What a small domain with a greasy strand face and scattered charges asks of a nanobody

The target is a SPOR domain-containing protein from the bacterium Actinocatenispora; domains of this family are best known for binding peptidoglycan at the division site. The surface in question poses a mixed chemical problem. Its strands present valines, a leucine and aromatic rings, which favor close hydrophobic packing, but arginines, aspartates and a glutamate are set among them. A binder has to cover the greasy parts without burying a charge that has no partner.

The binder is a nanobody, a single antibody domain that reaches its target mostly through three loops: CDR1, CDR2 and CDR3. No binding was measured here: the structures and the outcomes alike are computed by a model. Residues are numbered sequentially along each chain, not by an antibody scheme.

Target sequence: MTVVRGWWNGQDDPVRRQQVVIHERSGRWRVDHLGPRESYEYVSCADPRQADAEAARFLARGTGWRPLT
Starting nanobody: QVQLQESGGGLVQAGGSLRLSCAVSGSIFEIVPMGWYRQAPGKQREFVASIYGDLMPFYRDSVKGRFTISRDNAKNTVYLQMNSLKPEDTAVYYCNALIFLVDRPGEGNYYWGQGTQVTVSS

Predicted structure:
């Protein structure tokens, strides 16, 4: 699995910590939202445009996003 | 069937070092993030460090520069090297991982180990 892009919200507190990650494997795209309190959601995507759109939807739920690079 | 097994905890004097390991076994299709959390008596569990694929690791601020997380994908194992330990690092350390199993590759779940005690004496 290869991470294409990712963000985190700058929070060390596990109650508030969130990450959004776009990754790809063998032409299959997935966007993961690692949300607060160890919550987890994901969306399987057909292509990188859908992955960008789904990531934007997850990012809209929070603020203070910083790149994971 | 998935199991996470921590090891490497113990009693150490302040300024000392410990290396924790967490081995994941089972019918694993994919492990996404792996991480370490800790819980001291009477406190909530708190994030320590995580590693997501080949991205740079993330650390809580109070352990940056002292702790190093790494993973060995061939062994499905994550490590936490803890240097310059302080009494406030005393806690039960838990590893976790978001794992997709072979028979349900579309359904990821978080799995937790049972924890390993780290005690730092002054």
């Amino acid at each position: 699995m290869t991470v294409v892009r990712g963000w985190w919200n700058g929070q060390d507190d596990p109650v508030r910590r969130q990450q959004v990650v776009i990754h790809e494997r063998s032409g299959r795209w997935r966007v993961d939202h690692l949300g607060p309190r160890e919550s987890y959601e994901y969306v399987s995507c057909a292509d990188p445009r859908q992955a960008d759109a789904e990531a934007a939807r997850f990012l809209a739920r929070g603020t203070g996003w910083r790149p994971l690079t | 069937q998935v199991q996470l097994q921590e090891s490497g905890g113990g009693l150490v004097q302040a300024g000392g070092s410990l290396r924790l390991s967490c081995a994941v076994s089972g019918s694993i299709f994919e492990i996404v993030p792996m991480g370490w959390y800790r819980q001291a008596p009477g406190k909530q569990r708190e994030f320590v460090a995580s590693i997501y694929g080949d991205l740079m690791p993330f650390y809580r601020d109070s352990v940056k520069g002292r702790f190093t997380i790494s993973r060995d994908n061939a062994k499905n194992t994550v490590y936490l090297q803890m240097n310059s330990l302080k009494p406030e690092d005393t806690a039960v350390y838990y590893c976790n991982a978001l794992i997709f199993l072979v028979d349900r590759p579309g359904e990821g779940n978080y799995y937790w180990g049972q924890g390993t005690q780290v005690t730092v004496s002054s």

In the starting model, CDR2 does much of the hydrophobic work. Its Tyr52, Leu55 and Phe58 cover a patch that includes the target's Val3, Trp8, Val21 and Leu34. Glu30 in CDR1 forms a salt bridge with the target's Arg30, and CDR3 lies along the target's Glu38, Tyr40 and Tyr42. Each variant below is made from the template, meaning the best design so far, and always carries several swaps, so no single swap can be given sole credit or blame.

Are M56N and G108L together bad news for predicted binding?

Result: Yes, bad news. The variant is predicted to bind worse, so the template stays. Met56 in CDR2 lightly touches the target's Thr69, and Gly108 in CDR3 lies lightly against the target's Tyr40 and Tyr42. The model does not place Asn56 or Leu108 with confidence, so no new contacts can be read. One possibility is that leucine is too bulky where glycine sat.

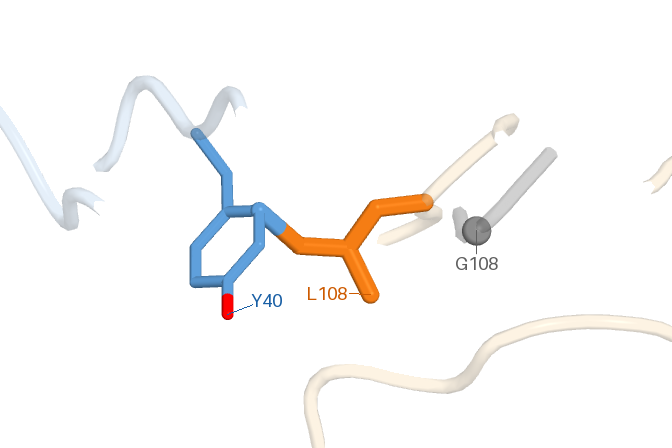
G108L beside the target's Tyr40, with the old side chain in gray, the new one in orange and the target in blue. These views use one predicted model apiece and draw its polar contacts as dashes; some don't hold up in repeat predictions, and the text doesn't count them.

Is the nanobody a worse binder, by prediction, after E30Y, Y52R and L55R?

Result: Yes, it is expected to bind worse, and the template is unchanged. Glu30 packs on the target's Met1 and pairs with its Arg30. In CDR2, Tyr52 packs on the target's Val3, Val21, His23 and Leu34 and hydrogen-bonds to His23 and Asp32, while Leu55 packs on Val3 and Leu68. None of the replacements gets a reliable position. Arginine at 55 probably suits that spot poorly, since it sets a charge against two hydrophobic residues.

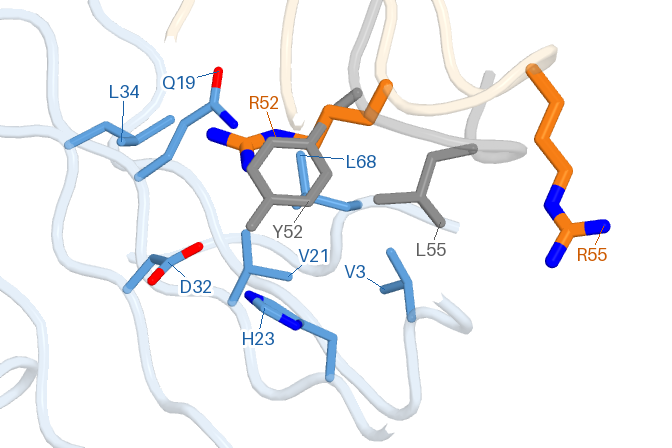
Y52R and L55R, laid onto the earlier design's pose, near the target's Val3, Val21, Leu34 and Leu68.

Do Y52N and M56H disrupt the predicted association with the target?

Result: Yes, association is disrupted in the model, and the template stands. Tyr52 gives up its broad packing and its hydrogen bonds to the target's His23 and Asp32, and Met56 its light touch on Thr69. Where Asn52 and His56 would settle is unclear. Asparagine is small and polar, so it likely covers the target's valines and leucine less well than tyrosine does.

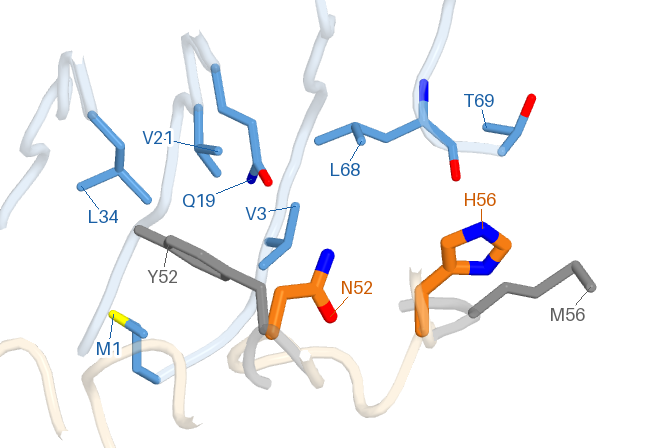
Y52N and M56H, laid onto the earlier design's pose, near the target's Val3, Val21, Leu34 and Thr69.

Does the variant with Y52Q, F58I and G106Y hold on to the target more tightly?

Result: Seemingly not; its predicted grip loosens, and the template remains. Besides Tyr52, this changes Phe58 in CDR2, which packs on the target's Trp8, Arg17 and Leu68, and Gly106 in CDR3, whose backbone hydrogen-bonds to the target's Tyr42. The new side chains have no dependable placement. Isoleucine is hydrophobic but has no aromatic ring to set against Trp8, which may be part of the cost.

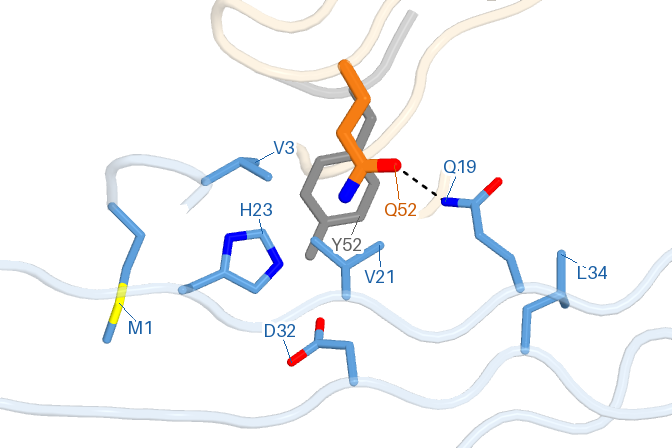
Y52Q near the target's Val3, Val21, His23, Asp32 and Leu34.

Would E30L and G106Y tighten or loosen the predicted grip?

Result: Loosen it, according to the model, so the template carries on. Glu30 loses its packing on the target's Met1 and its salt bridge with Arg30, and the backbone hydrogen bond from position 106 to the target's Tyr42 can no longer be counted on. Neither new residue is confidently placed. Leucine could still pack on Met1, but it has no charge to offer Arg30, a plausible reason for the loss.

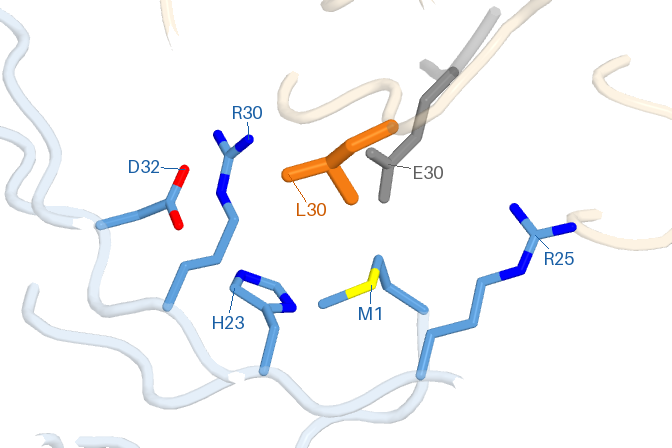
E30L near the target's Met1, His23, Arg30 and Asp32.

Are E30W, E107K and G108D bad news for predicted binding?

Result: Yes, binding is expected to be worse, and the template is kept. Glu30 is again the residue with the strongest contacts, on the target's Met1 and Arg30. Glu107 in CDR3 only brushes the target's Tyr42, and Gly108 lightly meets Tyr40 and Tyr42. The model gives no trustworthy view of the replacements. Tryptophan offers plenty of surface but, like leucine, cannot keep the salt bridge.

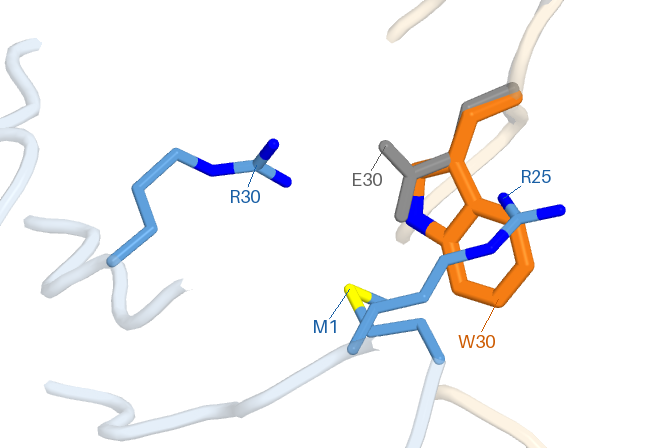
E30W, laid onto the earlier design's pose, near the target's Met1, Arg25 and Arg30.

Is the nanobody a worse binder in the model after E30I, V32I and F58Y?

Result: Yes, it is predicted to bind worse, and nothing is carried forward. Glu30 and Phe58 have the contacts already described, while Val32 in CDR1 only grazes the target's Arg30 and Asp32. The new side chains cannot be located with confidence. Isoleucine at 30 is another uncharged residue facing Arg30, which probably hurts, though the part played by F58Y stays open.

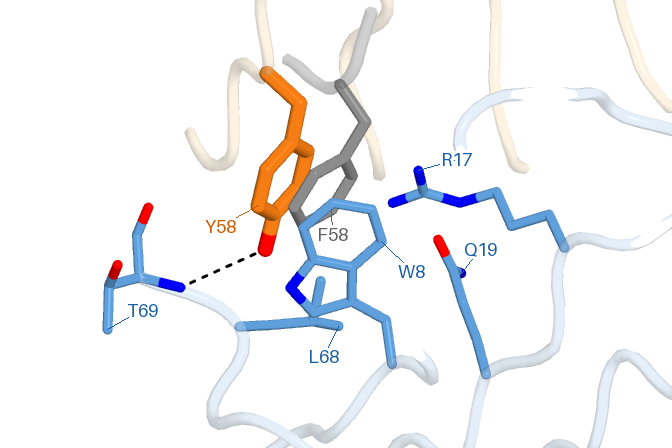
F58Y near the target's Trp8, Arg17, Gln19 and Leu68.

Do S50Y and Y110H disrupt the predicted association?

Result: Yes, the model has association disrupted, and the template holds. Ser50 in CDR2 just reaches the target's Arg17. Tyr110 in CDR3 does more, packing on the target's Glu38 and Tyr40. After the swaps, neither position has a settled arrangement. Histidine is smaller than tyrosine, so it may cover less of that surface.

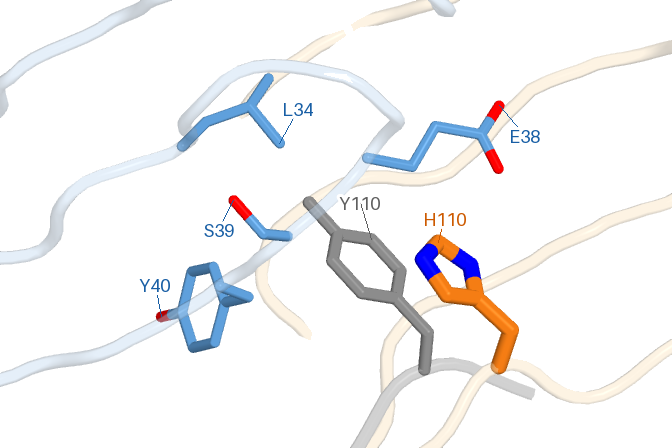
Y110H near the target's Leu34, Glu38, Ser39 and Tyr40.

Does the variant with Y52R and Y59L hold on more tightly?

Result: Seemingly not; its grip is predicted to loosen, and the template stays. Tyr52 is the main contact at stake, through the target's valines, His23, Asp32 and Leu34. Tyr59, also in CDR2, lightly touches the target's Asp12. The model is unsure of both new residues. Arginine might find Asp32, but its charge likely sits badly among Val3, Val21 and Leu34.

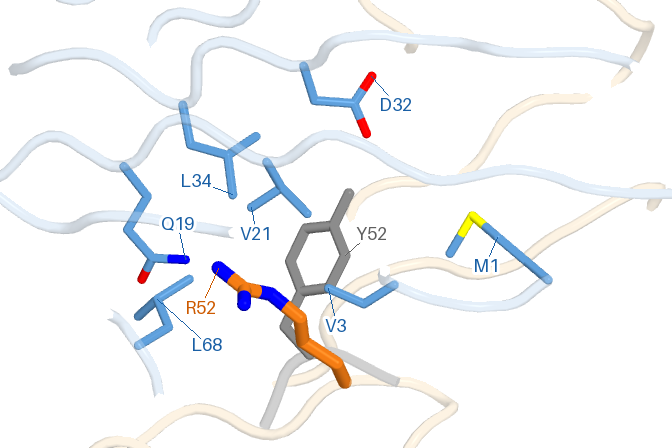
Y52R, laid onto the earlier design's pose, near the target's Val3, Val21, Asp32 and Leu34.

Would L55F, F58Y and Y110H tighten or loosen the predicted grip?

Result: Loosen it, by the model's reckoning, and the template is unchanged. Leu55 packs on the target's Val3 and Leu68, Phe58 on Trp8, Arg17 and Leu68, and Tyr110 on Glu38 and Tyr40. None of these contacts can be confirmed for the new side chains. Tyrosine at 58 keeps the ring but adds a polar hydroxyl, perhaps unwelcome beside Trp8 and Leu68.

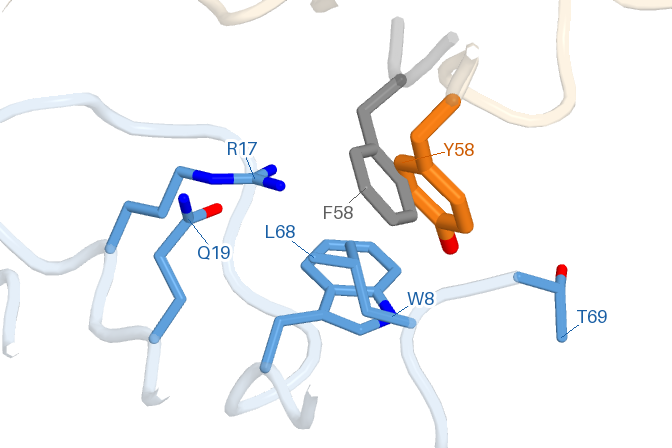
F58Y near the target's Trp8, Arg17, Gln19 and Leu68.

Are P33V, Y52M and M56R bad news for predicted binding?

Result: No, it's good news: binding is predicted to be far better, and all three swaps join the template. Pro33 in CDR1 packs on the target's Leu34, and Val33 touches it only lightly. Met52 keeps the packing on Val21 and Leu34 but gives up Val3, His23 and the hydrogen bonds. Arg56 trades a light touch on Thr69 for one on Trp8. In CDR3, Phe100 gains packing on the target's Tyr42 while Tyr110 loses Tyr40. Methionine's flexible, hydrophobic chain plausibly suits the valine and leucine.

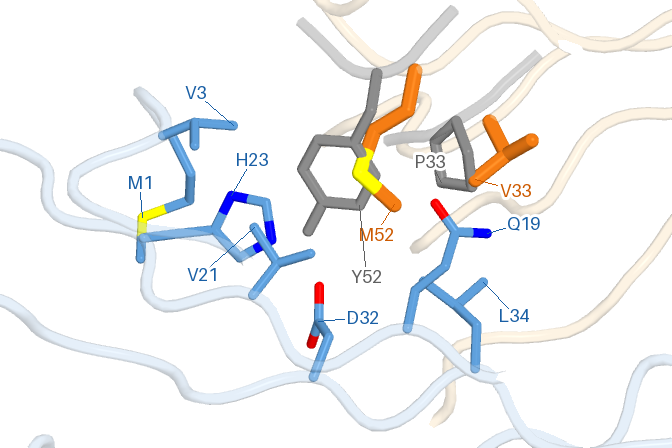
P33V and Y52M near the target's Val3, Val21, His23, Asp32 and Leu34.

Is the nanobody a worse binder, by prediction, after M52V, L55W and F58Y?

Result: Yes, far worse, so the template keeps Met52, Leu55 and Phe58. Met52 packs on the target's Val21 and Leu34, Leu55 on Val3 and Leu68, and Phe58 on Trp8, Arg17, Leu68 and now Gln19. The replacements have no reliable pose. Valine is hydrophobic too, but it is shorter than methionine and may not fill the same space.

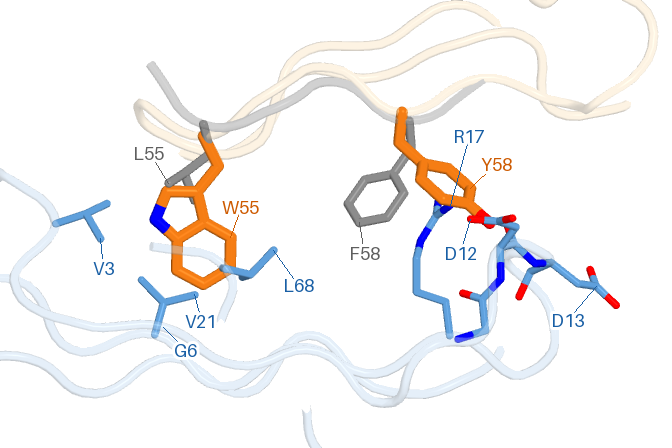
L55W and F58Y, laid onto the earlier design's pose, near the target's Val3, Arg17, Val21 and Leu68.

Do L98W and Y110Q disrupt the predicted association?

Result: Yes, severely in the model, and the template stays put. Both residues are in CDR3: Leu98 packs on the target's Tyr40 and Tyr110 on Glu38. Neither Trp98 nor Gln110 is placed with any certainty. Tryptophan is much larger than leucine and may crowd this spot, though the glutamine could equally be to blame.

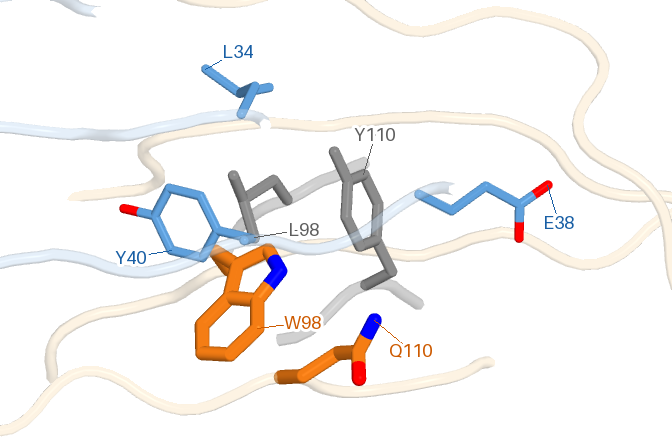
L98W and Y110Q near the target's Leu34, Glu38 and Tyr40.

Does the variant with V102P, G106T and G108A hold on more tightly?

Result: Seemingly yes. Binding is predicted to be better, and these CDR3 swaps enter the template. Position 102 has no steady target contact before or after. Thr106 keeps the backbone hydrogen bond to the target's Tyr42, and Ala108 now packs on Tyr40, where glycine only touched it. Elsewhere, Leu55 gains Val21, Arg56 packs on Trp8, and the side chain of Tyr110 hydrogen-bonds to the backbone of Glu38. Alanine probably adds a little hydrophobic surface without much bulk.

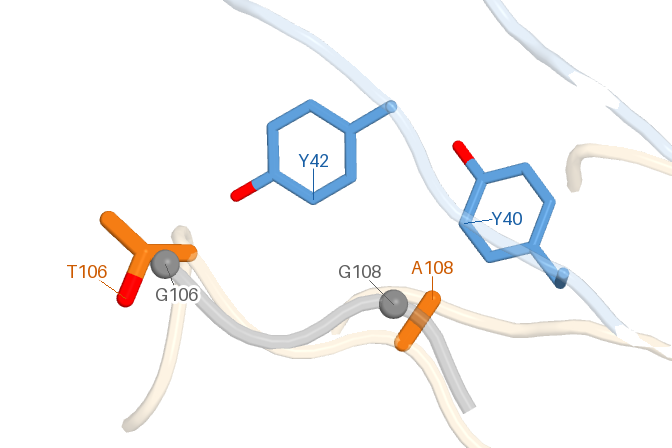
G106T and G108A near the target's Tyr40 and Tyr42.

Would S50N, D54I and F58E tighten or loosen the predicted grip?

Result: Loosen it, and by a large margin in the model; the template is retained. All three residues are in CDR2. Ser50 lightly touches the target's Arg17, Asp54 has no steady contact, and Phe58 packs on Trp8, Arg17 and Gln19. The new residues' positions are uncertain. Glutamate might pair with Arg17, but it gives up the ring that lies against Trp8, a likely loss.

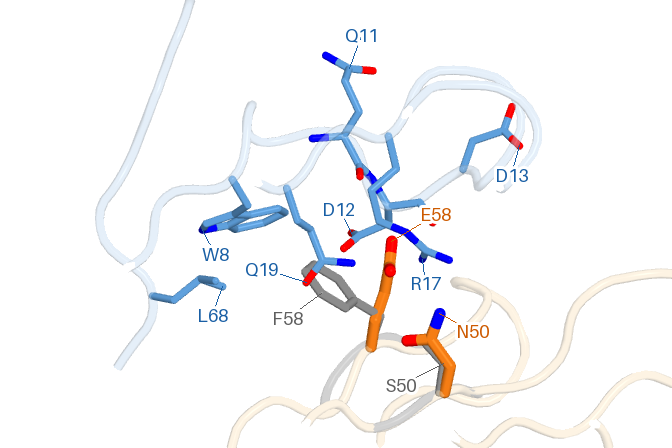
S50N and F58E, laid onto the earlier design's pose, near the target's Trp8, Asp12, Arg17 and Gln19.

Are L55I, F58S and Y110I bad news for predicted binding?

Result: Yes, very bad news: binding is expected to be far worse, and the template survives intact. Leu55 packs on the target's Val3, Val21 and Leu68, Phe58 on Trp8, Arg17 and Gln19, and Tyr110 hydrogen-bonds to the backbone of Glu38. The model commits to no pose for the replacements. Serine is probably too small and polar to stand in for phenylalanine.

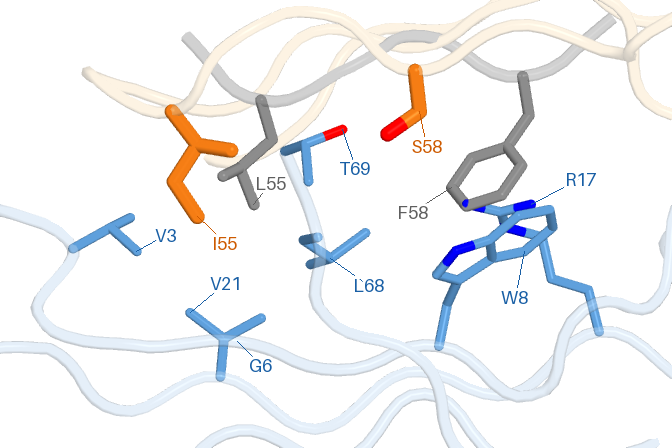
L55I and F58S near the target's Val3, Trp8, Arg17, Val21 and Leu68.

Is the nanobody a worse binder in the model after F29S and D54S?

Result: No, it is predicted to bind better, and both serines join the template. Phe29 in CDR1 and Asp54 in CDR2 have no steady contact with the target, and neither do the serines that replace them. The contacts therefore do not explain the gain, and it is safer to leave the cause open.

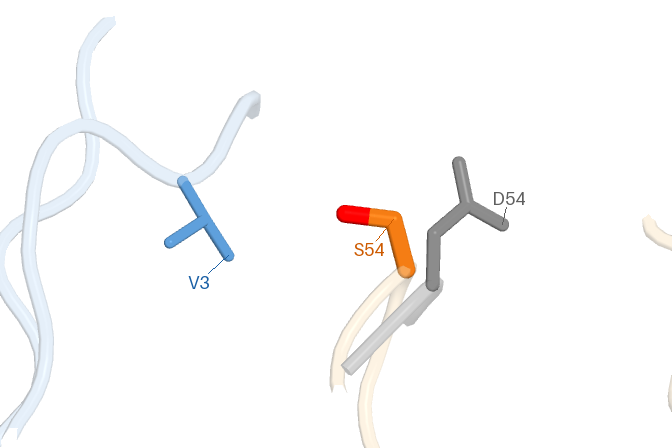
D54S near the target's Val3.

Do E30D, V33Y and F58V disrupt the predicted association?

Result: Yes, strongly so in the model, and the template is kept. Glu30 packs on the target's Met1 and pairs with Arg30, Val33 lightly touches Leu34, and Phe58 packs on Trp8, Arg17 and Gln19. The replacements are not confidently positioned. Aspartate keeps the negative charge but is shorter than glutamate, so it may not reach Arg30 as well.

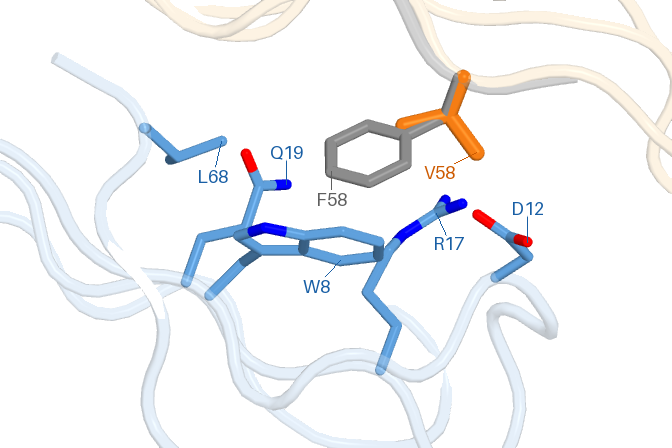
F58V, laid onto the earlier design's pose, near the target's Trp8, Asp12, Arg17 and Gln19.

The best design overall is therefore the template that carries F29S, P33V, Y52M, D54S, M56R, V102P, G106T and G108A. It is predicted to bind far better than the starting nanobody, with a confidently modelled interface.

Final nanobody: QVQLQESGGGLVQAGGSLRLSCAVSGSISEIVVMGWYRQAPGKQREFVASIMGSLRPFYRDSVKGRFTISRDNAKNTVYLQMNSLKPEDTAVYYCNALIFLPDRPTEANYYWGQGTQVTVSS

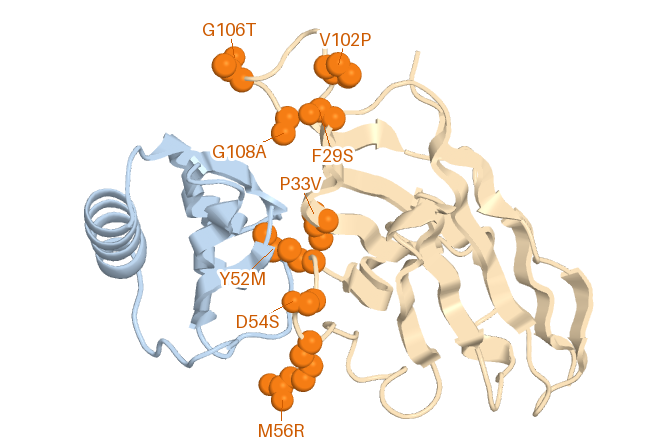
The whole final complex, with the target in pale blue, the binder in pale orange and the side chains that differ from the start as orange spheres.

What does this target want from a binder? The predictions favor a hydrophobic CDR2. Position 52 does best with methionine, on the target's Val21, Asp32 and Leu34; arginine, asparagine, glutamine and the shorter valine all appear in losing variants. Leucine at 55 covers Val3, Val21 and Leu68, and no replacement tried there, larger, charged or branched, came out ahead. Phenylalanine at 58 belongs against Trp8, Arg17 and Gln19. Even tyrosine, its closest relative, appears only in variants that lose.

In CDR1, the predictions favor a glutamate at 30, which combines packing on Met1 with a salt bridge to Arg30. Uncharged residues and the shorter aspartate never did better.

CDR3 should lie along Tyr40, Tyr42 and Glu38. Leu98 and Phe100 supply hydrophobic cover, and Tyr110 both packs on Glu38 and hydrogen-bonds to its backbone. Small residues look safest at 106 and 108: threonine and alanine came in with a gain, while tyrosine at 106 and leucine or aspartate at 108 came with losses. In the framework, Lys64 forms a salt bridge with the target's Asp12, but Asp61 sits close to that same aspartate, so more negative charge there is best avoided.

All of these lessons come from swaps made in groups, so the blame or credit at any one position remains tentative. The gain that came with the serines at 29 and 54 is a reminder that contacts do not account for everything the model prefers.